# Mutating a minibinder against a MerR-type protein

The target is an HTH merR-type domain-containing protein from Eubacteriales.

Target sequence: MITVAATKDFDTAIILTKDYLKQLQQERNHAEEAIEIVKTILAGNESENTQCLKRKEVSEILEISMDALRNWEMNGLLTVKRKDNGYRVYTDGDIQRLKIIRSLRCANYSLEAILRLLQQLSKNPDTDIRVALNTPKQTDDIISVCDRLIVSLLSAERNANTLLQMLKEMQIKFL

Starting binder sequence: SKELKRQIRGLLAEYRAKKKFRRELRKRYPKNTRLAKLLKRVIVIVKKIIKVLIRILKAIDGDGDDLEDDLDDDD

Modelled complex:
Amino acid sequence: MITVAATKDFDTAIILTKDYLKQLQQERNHAEEAIEIVKTILAGNESENTQCLKRKEVSEILEISMDALRNWEMNGLLTVKRKDNGYRVYTDGDIQRLKIIRSLRCANYSLEAILRLLQQLSKNPDTDIRVALNTPKQTDDIISVCDRLIVSLLSAERNANTLLQMLKEMQIKFL
Amino acid sequence: SKELKRQIRGLLAEYRAKKKFRRELRKRYPKNTRLAKLLKRVIVIVKKIIKVLIRILKAIDGDGDDLEDDLDDDD
């Protein structure tokens, strides 16, 4: 015995589950993209310089403070080109590098550890990022966190597909 | 209806695990919120799904009040 309200709730649950699945896939893609950006840097290749962004634009888009950008440049984590007027210009390659630095700072790695990683990746594209970042005294790292996230999202994707199938079957049965 | 209850309990477990993971990330990386924000979006949607599924369970069986108590927002 199904009311009109319950019929709307089935429709709502299906829409929410489809949106959930889309969000899970997007977030997993973002995590995998971060790993692929590291691989691109390892190969010594970067995309063409199709974007030229100013410092303030980079700060706003990437949510990295202007002070952090300055500090990272001063510590040698990236070298930024300047236009004739003296303003900094950030390329697509610079933006990709900044995303990696930000992810590693999120994991609380020191700037020296990040610099060491970036230098090692530049010299040897096959460097195991997990090994390069791990020390005996640091058991948690960004790669481990990303692995946990990806595993969790894949499991949730499978469960969401099962739920969606069940909801469709129940909807047919009760309509 | 057993199948619906099983699905709700599974989602509650995912919801609780992701909330715990998000709290862990916020404590460990307080100055960088990117991963915590990502988990927050997922947590919000799964909470909405659980609420709607509980309403459906109540309409079918009249059960589900104890499952509703497991949804809290203490963050």

All structures here are computed, and each binding outcome is a prediction from the modeled interface rather than a measurement.

## Candidate 1: E14M, E24Y, V46F

The predicted verdict on E14M, E24Y and V46F is a large loss. In the parent, Glu14 hydrogen-bonds to target Tyr20 and Asn159, Glu24 forms a salt bridge with target Arg148, and Val46 rests against target Tyr20. The candidate has no reliable bound arrangement. Lost polar partners and crowding by phenylalanine are both plausible causes.

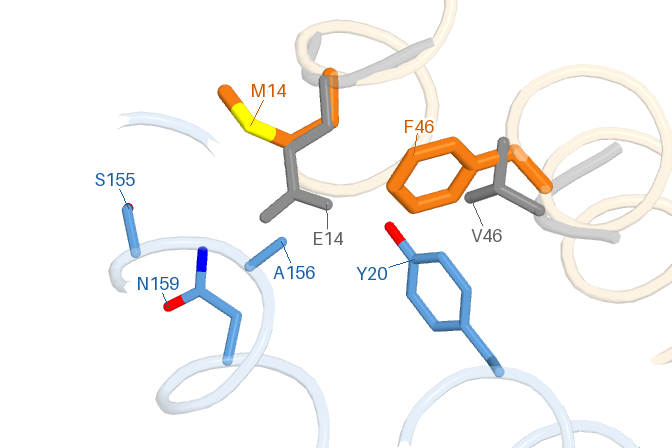
E14M and V46F overlaid on the parent's pose, with old side chains gray, new ones orange, and target residues, including Tyr20 and Asn159, blue. Each close-up shows one of several predicted models, with close polar atoms joined by dashes; a bond that most other predictions lack is treated as absent in the text.

## Candidate 2: L38K, R41Y, I56L

Modeling L38K, R41Y and I56L gives essentially unaltered binding. Binder Lys38 gains a salt bridge to target Glu27, while position 41 trades its own for contacts with target Asp19 and Gln23. Binder Leu56 still meets target Asp9 and Phe10 and adds Ala6. Lost contacts with target Ser152 and Arg148 may offset any gains, and the parent stays.

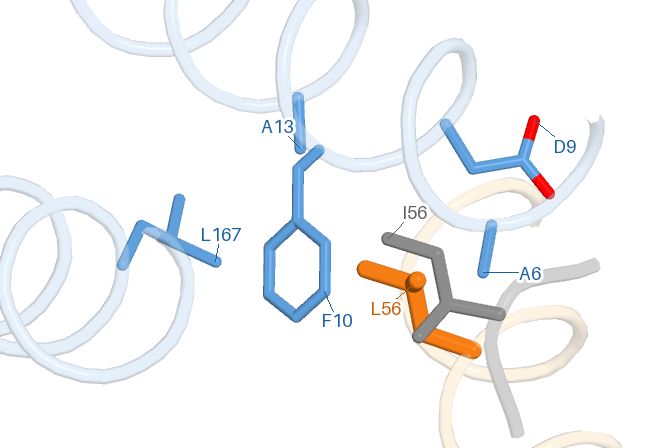
I56L near target Ala6, Asp9 and Phe10.

## Candidate 3: Y29K, I49Y, R55V

Should the binder carry Y29K, I49Y and R55V, its affinity is predicted to fall sharply. The parent's Tyr29 touches target Asn108, its Ile49 lies against target Leu16 and Tyr20, and its Arg55 pairs with target Asp9. Valine cannot keep that charge pair, and tyrosine may be too bulky at 49, but the candidate's placement is too uncertain to tell.

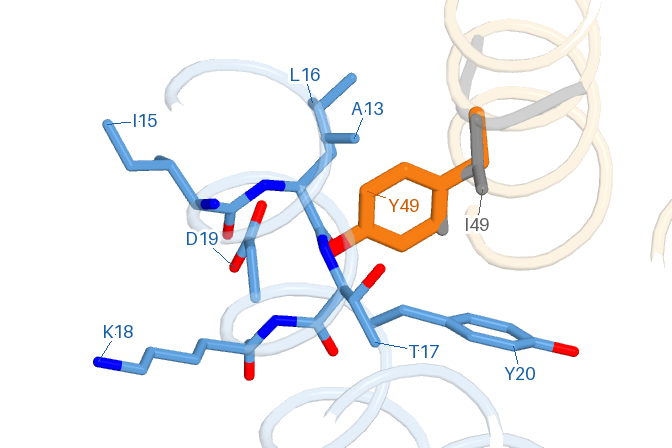
I49Y overlaid on the parent's pose, near target Leu16, Thr17 and Tyr20.

## Candidate 4: L25I, R28Q, L53Q

The takeaway for L25I, R28Q and L53Q is that predicted binding deteriorates greatly. No dependable complex emerges. In the parent, Leu25 and Arg28 hardly engage the target, whereas Leu53 contacts target Leu163. Polar glutamine at that hydrophobic contact is a likely culprit, though it is not tested alone.

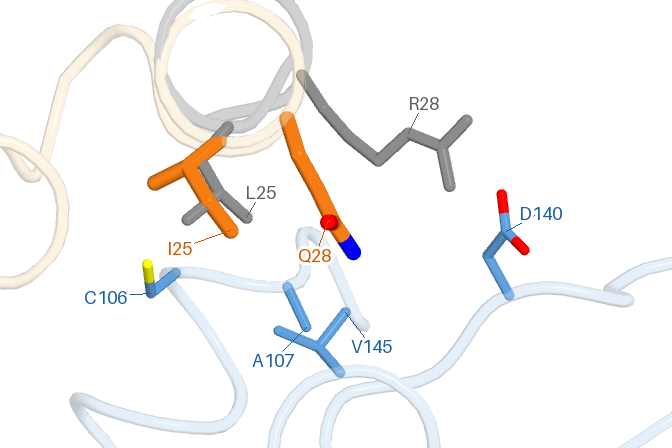
R28Q and L25I overlaid on the parent's pose, near target Asp140 and Val145.

## Candidate 5: L53P

For L53P, the computed verdict is a large loss. The binder again fails to settle convincingly on the target. Proline removes the leucine that meets target Leu163 and lacks the backbone NH a helix needs, so it probably harms both packing and the binder's second helix.

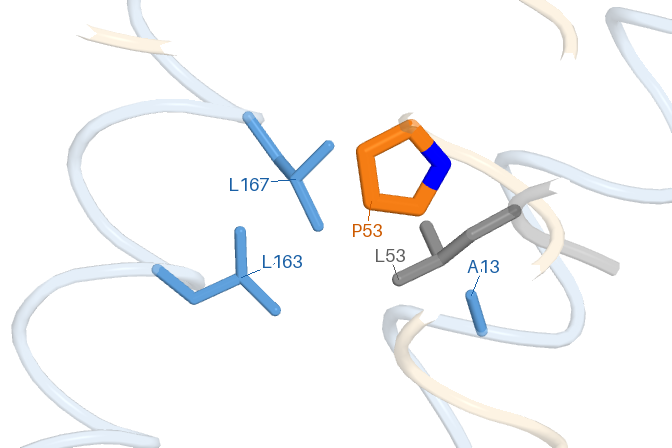
L53P with target Ala13, Leu163 and Leu167.

## Candidate 6: E3M, E14S, E24W

Modeling E3M, E14S and E24W gives severely impaired binding. Binder Met3 preserves contact with target Met166, but the short Ser14 only grazes target Tyr20 and loses glutamate's hydrogen bonds. Binder Trp24 touches target Val145 in place of the salt bridge to Arg148. The new packing apparently cannot replace these polar interactions.

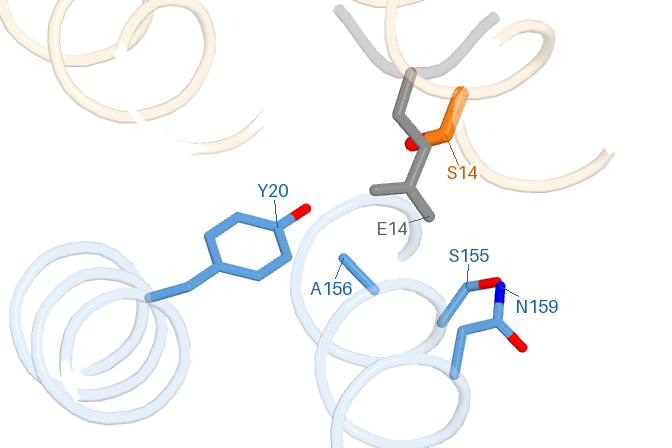
E14S near target Tyr20, Ala156 and Asn159.

## Candidate 7: R55Y

Should the binder carry R55Y, its affinity is expected to fall steeply. Binder Tyr55 still reaches target Asp9, but a neutral ring cannot reproduce arginine's salt bridge. Because this mutation stands alone, it is good evidence that the charge pair matters.

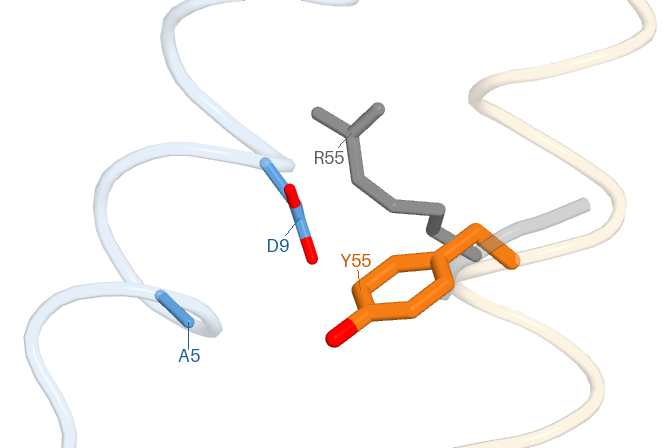
R55Y beside target Ala5 and Asp9.

## Candidate 8: Q7W

With Q7W, the upshot is that predicted binding deteriorates. Binder Trp7 keeps glutamine's contacts with target Leu163 and Met166 and adds Asn159 and Thr162. However, binder Glu14 loses its hydrogen bond to target Asn159, and binder Tyr29 leaves target Asn108. The large ring may disturb more than it contributes.

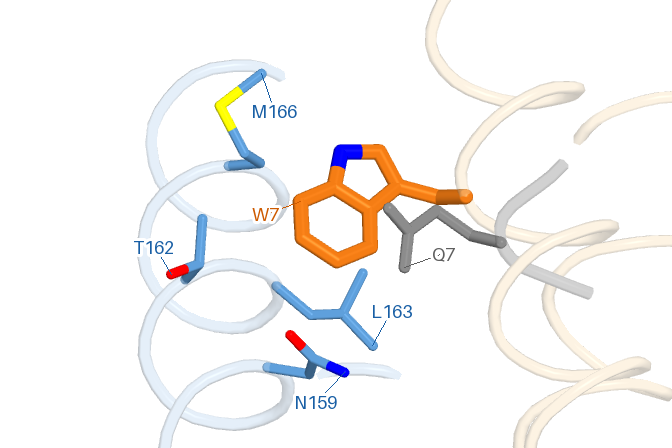
Q7W with target Asn159, Thr162, Leu163 and Met166.

## Candidate 9: K18Y

The predicted verdict on K18Y is a gain. Binder Lys18 hydrogen-bonds to target Ser152; its replacement instead bonds to target Tyr20 and nestles against that ring, Leu149 and Leu153. Tyrosine seems to suit this patch by covering hydrophobic surface while still offering a polar tip. Contacts also shift elsewhere, with binder Arg34 replacing Arg41 as the partner of target Glu27. This candidate becomes the parent.

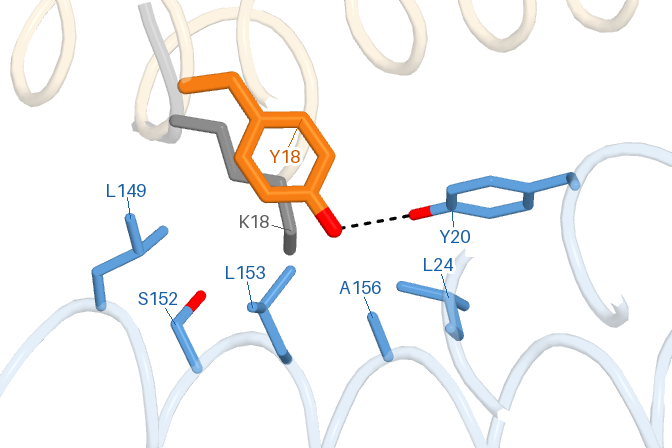
K18Y among target Tyr20, Leu149, Ser152 and Leu153.

## Candidate 10: L38N, K48R, V52A

Modeling L38N, K48R and V52A gives greatly impaired binding. Binder Asn38 loses leucine's contact with target Glu27, while Arg48 stays against target Leu16. Binder Ala52 retains target Ala13 but no longer reaches Asp9 or Thr12. Thinner packing at 38, 52 or both may explain the decline.

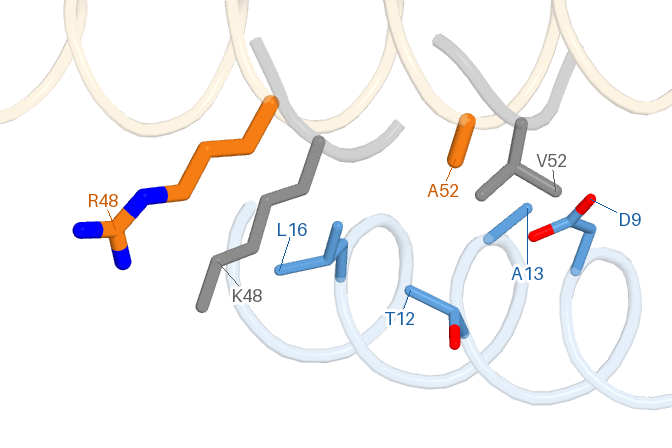
V52A and K48R with target Asp9, Thr12, Ala13 and Leu16.

## Candidate 11: E68Q

Should the binder carry E68Q, its affinity is predicted to hold about steady. Position 68 lies in the binder's third helix, where neither side chain makes lasting contact with the target. The mutation is not kept.

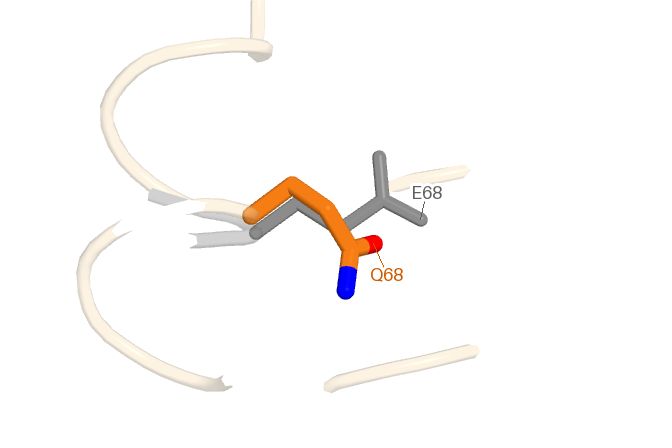
E68Q, with no target residue close enough to draw.

## Candidate 12: R28Y, Y29D, L38T

The takeaway for R28Y, Y29D and L38T is that predicted binding improves. The parent's Arg28 sits near target Arg148, a likely repulsion. Binder Tyr28 removes that charge, lies against target loop residues Asp141 and Ile142, and hydrogen-bonds to their backbone. In the binder's own loop, Asp29 gives up tyrosine's contact with target Cys146.

Where binder Leu38 simply touches target Glu27, Thr38 hydrogen-bonds to both Glu27 and His30, plausibly a better match for this polar surface. The credit cannot be divided, and all three mutations join K18Y in the new parent.

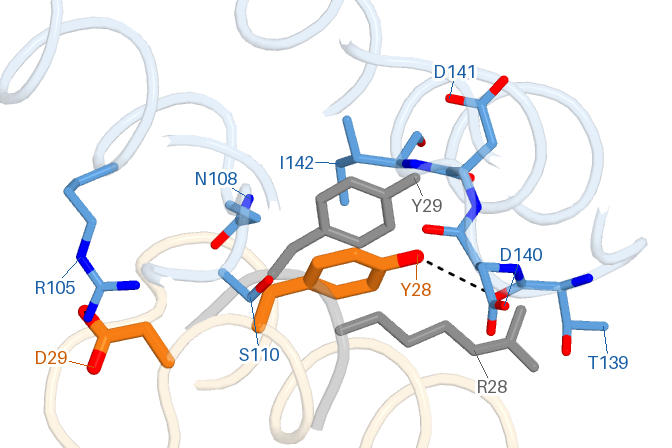
R28Y and Y29D near target Asn108, Asp141 and Ile142, with the old binder overlaid on the new pose.

## Candidate 13: E3R, F21D, Y28R

For E3R, F21D and Y28R, the computed verdict is a loss. Binder Arg3 and Asp21 form new salt bridges with target Glu169 and Arg148, respectively. Yet binder Phe21's packing against target Leu149 and Ser152 disappears, and binder Arg28 only brushes target Ile142 and Ile143. The charge pairs appear to be poor compensation for the two rings.

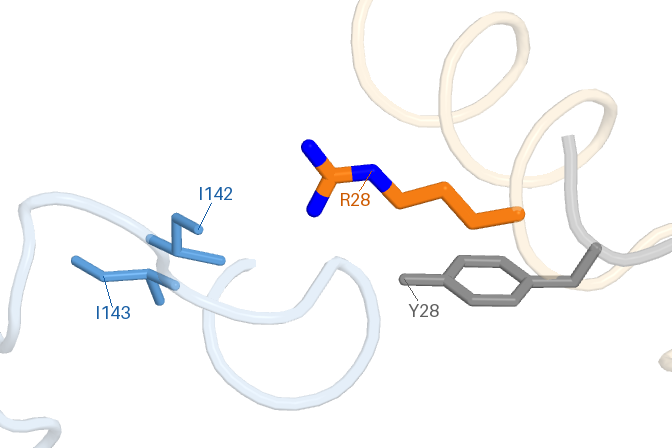
Y28R near target Ile142 and Ile143, with the old binder overlaid on the new pose.

## Candidate 14: F21D

Modeling F21D alone gives impaired binding. Binder Asp21 pairs with target Arg148 and touches Val145, but leaves Leu149 and Ser152. This mutation is thus enough to cause a decline, probably because the partly hydrophobic site suits a ring better than a small charged group.

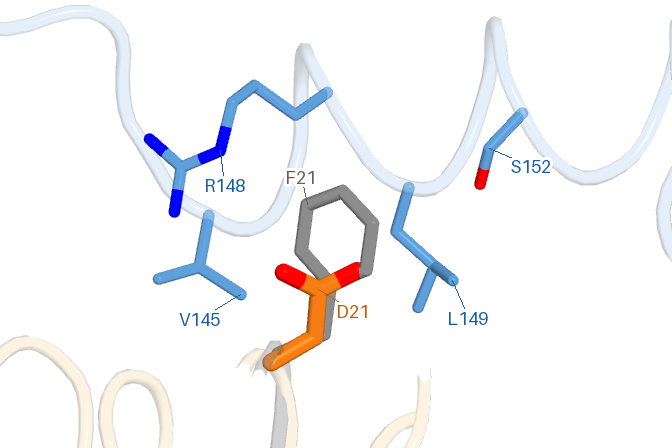
F21D with target Val145, Arg148, Leu149 and Ser152, with the old binder overlaid on the new pose.

## Candidate 15: K48R

Should the binder carry K48R, its affinity is expected to stay about level. Either long side chain can lie against target Leu16, which points to the other two mutations as the trouble in candidate 10. Binder Tyr28 also loses its hydrogen bonds to the target backbone, hinting that they are dispensable. The parent is retained.

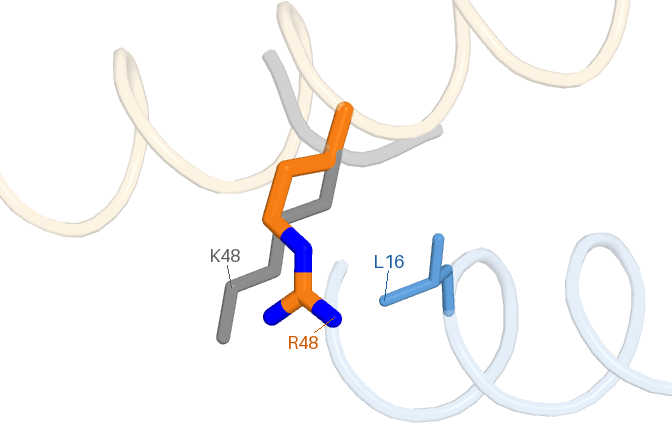
K48R beside target Leu16.

## The resulting design: K18Y, R28Y, Y29D, L38T

Candidate 12 is the best overall, and is predicted to bind far better than the starting design, with a confidently modeled interface.

Final sequence: SKELKRQIRGLLAEYRAYKKFRRELRKYDPKNTRLAKTLKRVIVIVKKIIKVLIRILKAIDGDGDDLEDDLDDDD

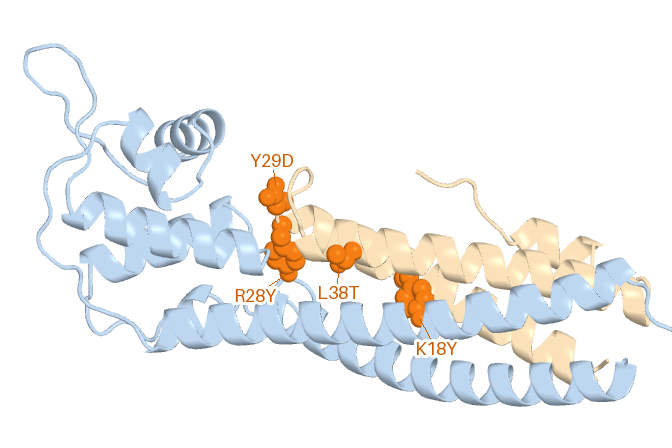
The final complex, with the target pale blue, the binder pale orange, and side chains that differ from the start as orange spheres.

## What this target wants

On the binder's first helix, the predictions favor aromatic side chains: Tyr18 against target Tyr20 and Leu153, and Phe21 against target Arg148 and Leu149. Combined mutations also support, less directly, binder Tyr28 at the target loop and binder Glu14 and Glu24 as polar anchors.

On the second helix, they favor a positive charge at 55 facing target Asp9, and leucine at 53 against target Leu163. More tentatively, they favor a small hydrogen-bonding threonine at 38 and the aliphatic Val46, Ile49 and Val52. Position 48 accepts lysine or arginine.

The predictions argue against tryptophan at binder position 7, proline at 53, tyrosine at 55, and exchanging the ring at 21 for aspartate, even though that creates a salt bridge.